Nanobody variants against a bacterial cupin type-2 domain-containing protein

The nanobody covers a patch of loops and adjoining strands on a bacterial cupin type-2 domain-containing protein, a surface where acidic and basic side chains lie among aromatic rings and a leucine. All structures and binding effects described here come from computation, not from measurement.

Target sequence: MEIKVKNLQTALSAIDAYWSPAILASLNGQDVRIAKLKGEFPWHQHDNEDELFFVIKGHLFIDLEAETLDLKEGELVVIPRGTQHRPRSLEEVHILLFEPSGTLNTGNTTNEFTKKELKDLR

Starting nanobody: EVQLVESGGGVVQPGGSLRLSCAASGFTFSKALMAWYRQAAGIERELIASIFPSGLTYYVDSVKGRFTISRDNSENTMYLQMNSLRAEDTGLYYCARPGTAGTLKDYWGQGTLVTVSS

Folding the sequences together gives this model.
Amino acid sequence: MEIKVKNLQTALSAIDAYWSPAILASLNGQDVRIAKLKGEFPWHQHDNEDELFFVIKGHLFIDLEAETLDLKEGELVVIPRGTQHRPRSLEEVHILLFEPSGTLNTGNTTNEFTKKELKDLR
Amino acid sequence: EVQLVESGGGVVQPGGSLRLSCAASGFTFSKALMAWYRQAAGIERELIASIFPSGLTYYVDSVKGRFTISRDNSENTMYLQMNSLRAEDTGLYYCARPGTAGTLKDYWGQGTLVTVSS
């Protein structure tokens, strides 16, 4: 196994579309993924996966059914499986995701945002 | 191709009202975040209001309570109702479609000039 140091800024420069996660690293059956976000993602949930959101840069809102989470640079949250959520931002935000490999970004739904194949930056 | 065309700018006295319109084409308007930006002389463009596909809105503090952003998805048109206008509201107002799932590219209209003079 080749051990490589990953730079978040360099990896983010390879992202050319919003809501299009790329795989940065994999460990223990899970992916570290990065994405650029802007606008509003559809409501969704993951039936079998918990999902970590970490804000690298910018300001992310995550709507839940009862409240809206407000994540600033350097903050993180884990959205447990079965939790309906809707990520959104006013301006471009850079995030890191940590979740099981194979997790579908639209969760239990399929729509125009669904990304079945992710850019591989490993 | 994406096109955004603003209209409704003009000269108005302080305390007056104007309604700006943005006619959009070349993309699925109903699924897009849409925004109004303002540029005063010598200043960078600033976001002043946004409207999400869900209908959620955002306003910068300086216009909150005075400006109302809205959208008509059947007409592919976004509006900005500006009330209680002040001299500091003078500037070039841009309609914008920020980048979406398919691209990082933002699209801009040509701008419509609003002048508030006493």

Numbering runs sequentially along each chain, without an antibody scheme. Every change is made in the nanobody, and each trial is compared with the baseline, the best design up to that point.

The first trial pairs Y58V with G99P. Tyr58 in CDR2 rests on target Leu90, and Gly99 in CDR3 grazes target Tyr18 and Lys38. This variant is predicted to bind more loosely, and the starting design remains the baseline. Its placement on the target is uncertain. Valine may fall short of Leu90, or proline may distort the loop.

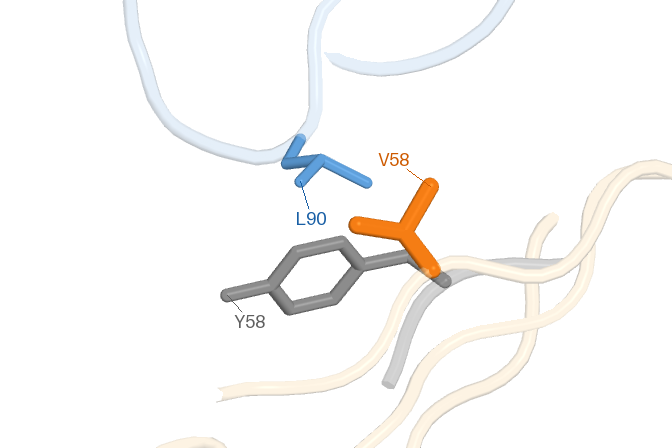
Y58V beside target Leu90, with the old side chain in gray, the new one in orange and the target in blue. Dashes in these pictures mark polar contacts in a single prediction; the description keeps to bonds found in a majority of the models.

Y58F removes only the hydroxyl from the ring that lies on target Leu90. The prediction is a worse binder. No reliable complex emerges, so contacts cannot explain the loss, though it suggests that an aromatic ring alone is not enough here.

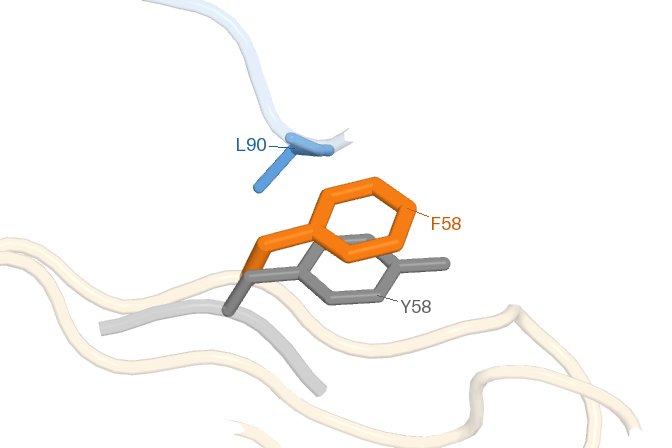
Y58F next to target Leu90.

T100V and L104W both alter CDR3, where Thr100 brushes target Tyr18 and Leu104 sits against target Asp16, Ala17, Tyr18 and Lys36. Judged against the baseline, the pair confers diminished predicted binding. The new contacts are unresolved, but tryptophan may be too large for the space leucine occupies.

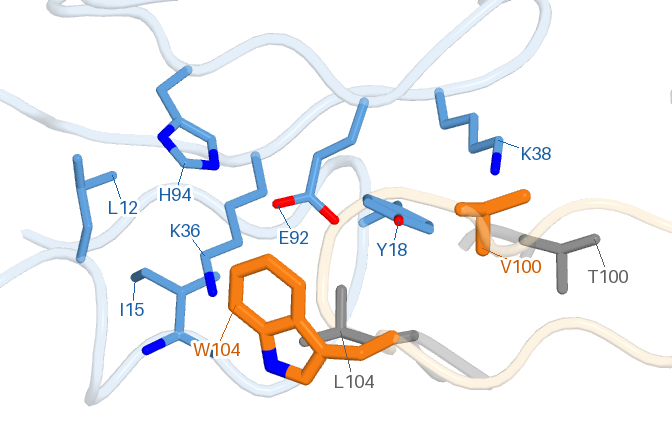
L104W and T100V laid onto the earlier design's pose, near target Ile15, Tyr18, Lys36 and Lys38.

S50I and L56I put two isoleucines in CDR2. Ser50 just reaches target Leu90, while Leu56 leans on target Arg88. The nanobody is expected to bind more loosely, and its position is poorly defined. Isoleucine branches close to the backbone and could crowd either site.

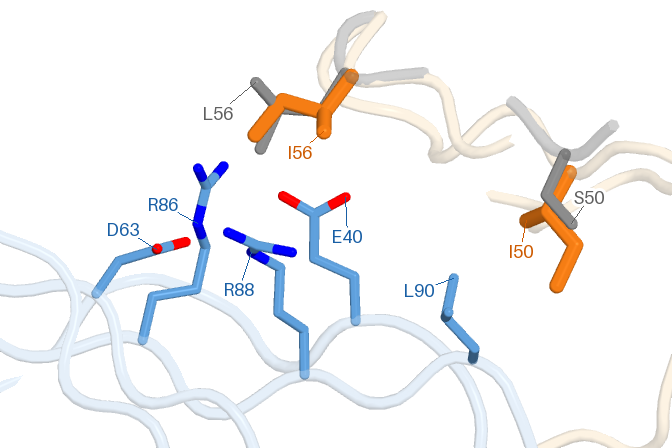
L56I and S50I among target Glu40, Asp63, Arg86, Arg88 and Leu90.

Y58K replaces the ring on target Leu90 with a flexible, positively charged chain. The computed result is a worse binder, with no dependable geometry. Lysine is probably a poor partner for leucine, and since valine and phenylalanine also appear in weaker variants, both ring and hydroxyl may matter.

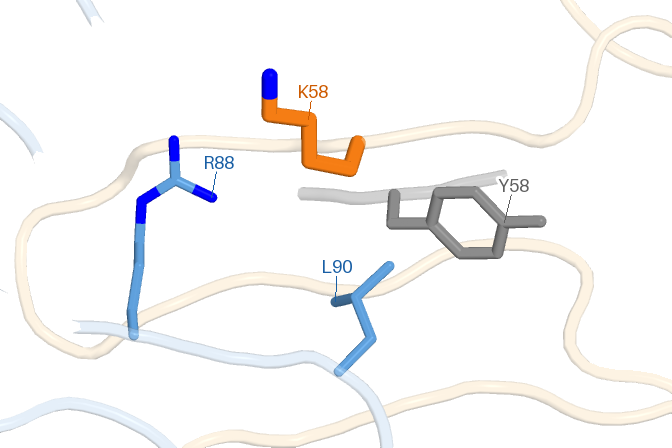
Y58K near target Arg88 and Leu90.

T100E and A101V change neighbors in CDR3. Thr100 lightly touches target Tyr18, and Ala101 rests on target Phe113. Against the baseline, they confer improved predicted binding, and both are carried forward. Glu100 still only skims Tyr18, Val101 stays on Phe113, and nanobody Thr103 gains a backbone-to-backbone hydrogen bond with Tyr18. Valine may cover the aromatic ring better, or the loop may settle more favorably, but neither change can be credited alone.

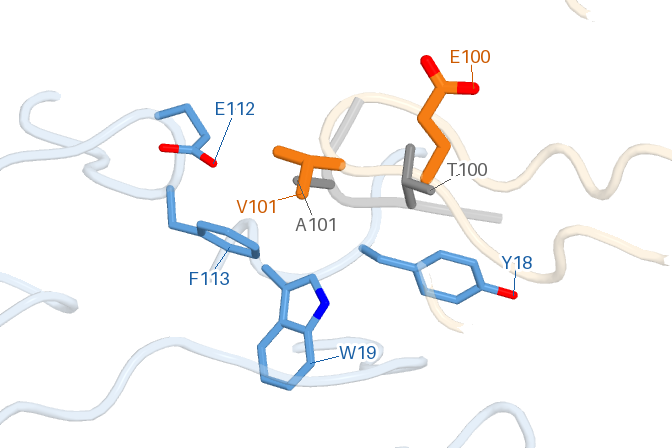
A101V and T100E with target Tyr18, Trp19, Glu112 and Phe113.

G99D and T103M act on the same loop. Gly99 lies at the fringe of target Tyr18 and Lys38, and Thr103 makes the backbone bond to Tyr18. The variant is predicted to bind far more loosely and cannot be placed reliably. That bond depends on loop shape, which either replacement could disturb.

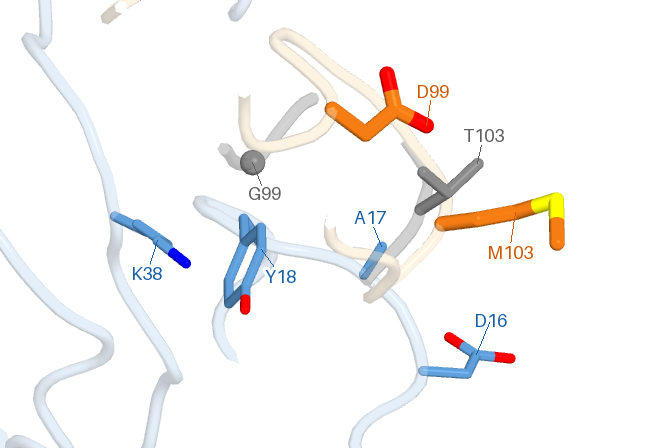
T103M and G99D near target Asp16, Ala17, Tyr18 and Lys38.

L56F and G102M add bulk to two loops. Leu56 in CDR2 contacts target Arg88, and Gly102 in CDR3 skirts target Asp16, Ala17 and Tyr18. The model gives a much worse binder whose contacts are uncertain. There may be too little room for the ring or for methionine.

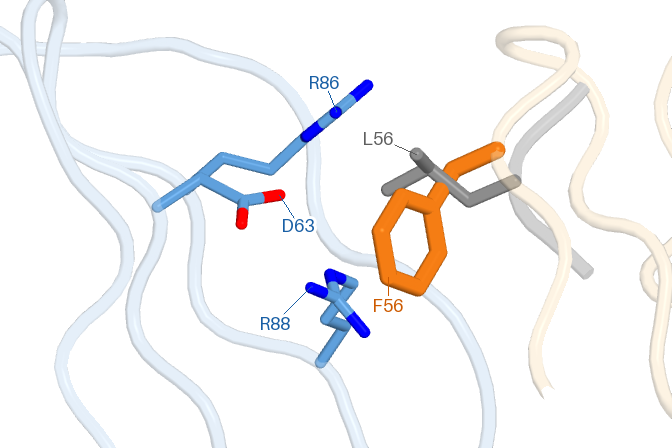
L56F beside target Asp63, Arg86 and Arg88.

L33I comes with L104R. Leu33 in CDR1 covers target Gly39, and Leu104 nestles against target residues 16 to 18 and Lys36. Relative to the baseline, predicted binding is greatly diminished, and no clear binding mode results. Arginine could be repelled by Lys36, while isoleucine could fit less closely over the glycine backbone.

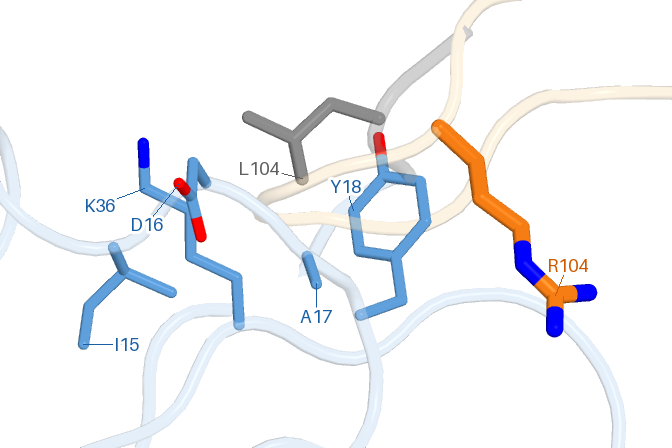
L104R laid onto the earlier design's pose, with target Ile15, Asp16, Ala17, Tyr18 and Lys36.

L33V shortens the leucine on target Gly39, and E100V removes the charge from a residue at the edge of target Tyr18. Together they are expected to loosen binding greatly. The modelled complex is unreliable. Both replacements tried for Leu33 branch near the backbone, so leucine's shape may matter, although neither is tested alone.

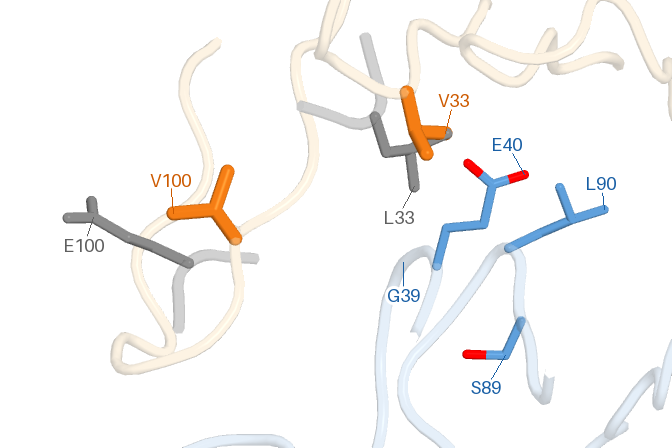
L33V and E100V, shown with target Gly39, Glu40, Ser89 and Leu90.

P98L and L104K are both in CDR3. Pro98 lies against target Lys38, and Leu104 against target residues 16 to 18 and Lys36. The prediction is a far worse binder, without a trustworthy structure. One possible cause is the positive charge introduced near Lys36, but this trial does not separate the changes.

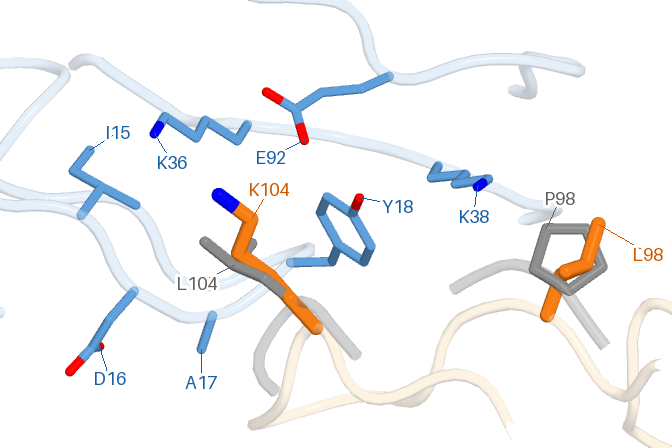
L104K and P98L near target Asp16, Ala17, Tyr18, Lys36 and Lys38.

F52V is combined with G99A. Phe52 in CDR2 spans target Gly39, Glu40, Arg88, Ser89 and Leu90, while Gly99 hardly meets target Tyr18 and Lys38. Compared with the baseline, computed binding falls sharply, and the new contacts cannot be read. Valine probably cannot bridge both stretches of target chain, and alanine may restrict CDR3.

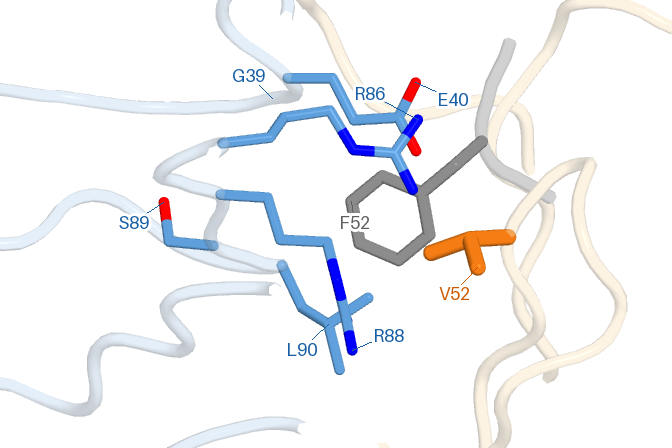
F52V facing target Gly39, Glu40, Arg88, Ser89 and Leu90.

D106N neutralizes the CDR3 aspartate that forms a salt bridge with target Lys38. The nanobody is predicted to bind more loosely. Asn106 makes only glancing contact with the lysine. Because asparagine is about the size of aspartate, the lost charge is the likely cause.

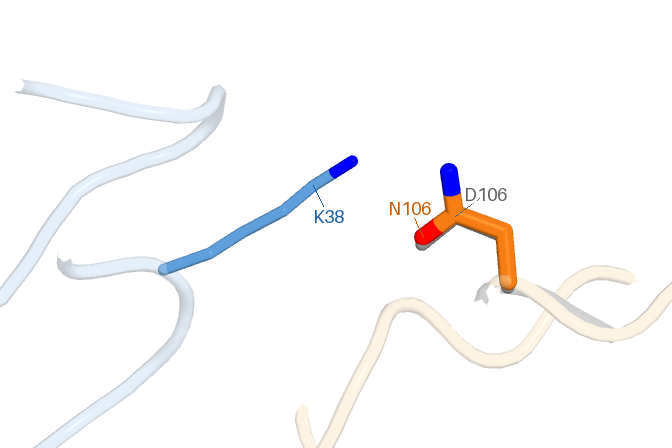
D106N opposite target Lys38.

F52Y adds a hydroxyl to the ring seated on target Gly39, Glu40 and residues 88 to 90. The computed outcome is a much worse binder with no settled orientation. The site may be too snug for an extra polar group, particularly one buried without a hydrogen-bond partner.

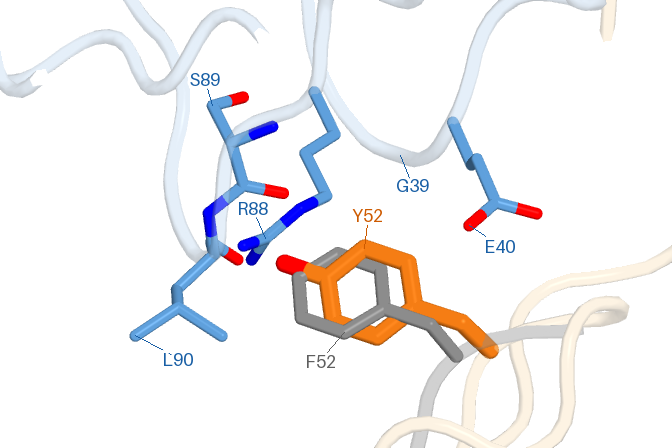
F52Y among target Gly39, Glu40, Arg88, Ser89 and Leu90.

S54F and Y58F both fall in CDR2. Ser54 hydrogen-bonds to target Glu40 through backbone and side chain, and Tyr58 covers target Leu90. Judged against the baseline, predicted binding is much diminished, and the arrangement is uncertain. Y58F is already unfavorable alone, and exchanging serine's hydroxyl for a bulky ring plausibly adds to the cost.

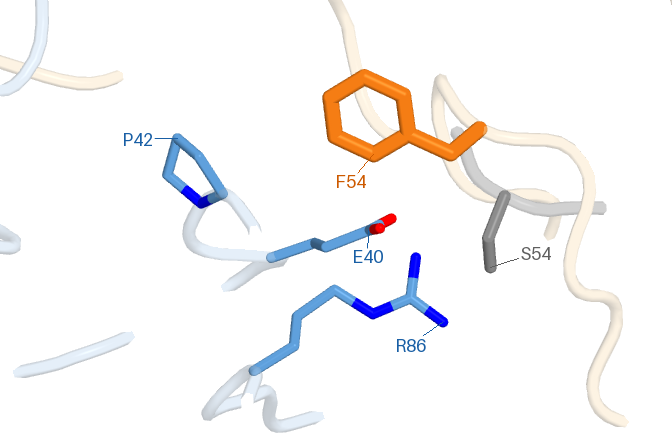
S54F near target Glu40, Pro42 and Arg86.

K31S and D106E alter two salt bridges, one from Lys31 in CDR1 to target Glu112 and the other from Asp106 to target Lys38. The variant is predicted to bind more tightly and becomes the baseline. Ser31 hydrogen-bonds to Glu112 and touches target Phe113, Glu106 keeps the bridge to Lys38, and nanobody Thr28 gains a hydrogen bond and packing with Glu112. The small serine may let CDR1 approach more closely, and glutamate may reach the lysine more easily, but their shares are unknown.

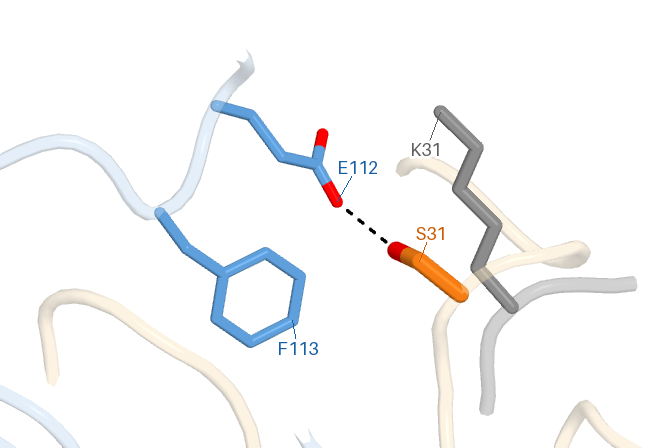
K31S beside target Glu112 and Phe113.

P53R is paired with G99T. Pro53 in CDR2 sits on target Glu40, and Gly99 brushes target Tyr18 and Lys38. The model yields a far worse binder. Arg53 still meets Glu40 and Thr99 presses on Tyr18 and Lys38, but nanobody Thr28 loses its hold on target Glu112. Replacing proline or glycine may shift the loops enough to outweigh the added contact.

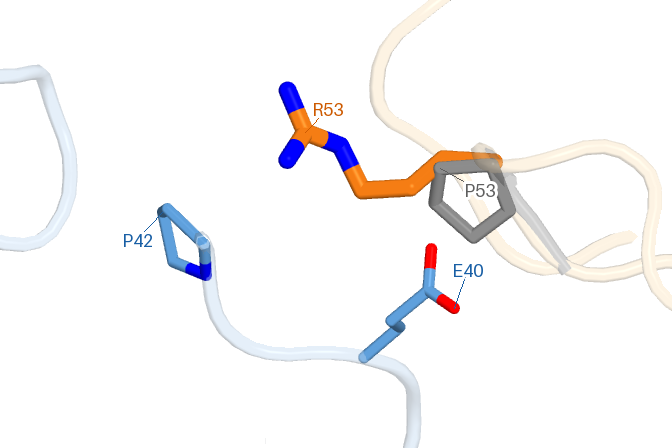
P53R next to target Glu40 and Pro42.

S31F comes with V101A. Ser31 hydrogen-bonds to target Glu112 and touches Phe113, while Val101 in this baseline lies against target Trp19 and Phe113. The pair confers diminished predicted binding. Phe31 contacts both of serine's partners without the hydrogen bond, and Ala101 still meets both rings. The missing bond or alanine's smaller surface could account for the loss.

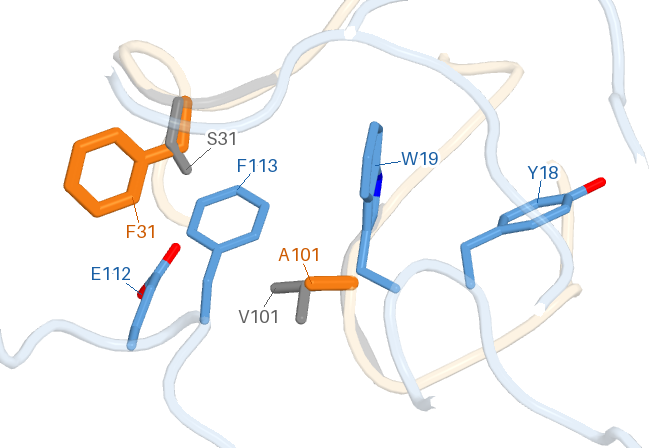
V101A and S31F with target Tyr18, Trp19, Glu112 and Phe113.

P98L, now alone, replaces the CDR3 proline lying against target Lys38. The nanobody is expected to bind more tightly, and the change is kept. Leu98 also rests on Lys38, while nanobody Thr28 loses its packing on target Glu112, so the contacts do not explain the gain. Leucine may better cover the lysine's hydrocarbon stem or relax the loop. This points to L104K as the likely liability in the earlier pairing, although the baseline differs.

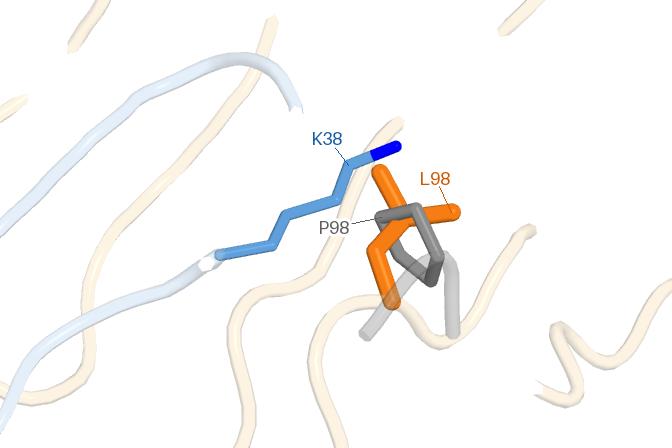
P98L against target Lys38.

The best design overall carries K31S, P98L, T100E, A101V and D106E. It is predicted to bind far better than the start, with a confidently modelled interface.

Final nanobody: EVQLVESGGGVVQPGGSLRLSCAASGFTFSSALMAWYRQAAGIERELIASIFPSGLTYYVDSVKGRFTISRDNSENTMYLQMNSLRAEDTGLYYCARLGEVGTLKEYWGQGTLVTVSS

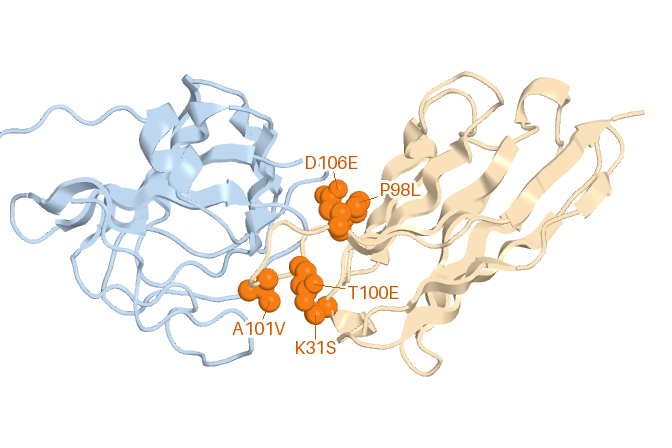
The final complex, with the target in pale blue, the nanobody in pale orange and the side chains that differ from the start as orange spheres.

The predictions favor a binder that fits closely over target Gly39, Glu40 and residues 88 to 90. Nanobody Phe52 is central there, surrounded by Leu33, Pro53, Leu56, Tyr58 and framework Leu47, with Ser54 supplying hydrogen bonds to Glu40. Target Lys38 is best served by an acid at nanobody position 106 and leucine at 98. The favored design also offers a small polar residue at 31 to target Glu112, valine at 101 to target Trp19 and Phe113, the backbone of 103 to target Tyr18, and leucine at 104 to the patch beside target Lys36.

The clearest things to avoid, each predicted from a single change, are adding a hydroxyl to nanobody Phe52, replacing Tyr58 with phenylalanine or lysine, and neutralizing position 106. Paired changes argue more tentatively against replacing Gly99, Gly102 or Pro53, reshaping Leu33 or Leu56, putting a large ring at 31 or 54, and bringing bulk or positive charge to 104.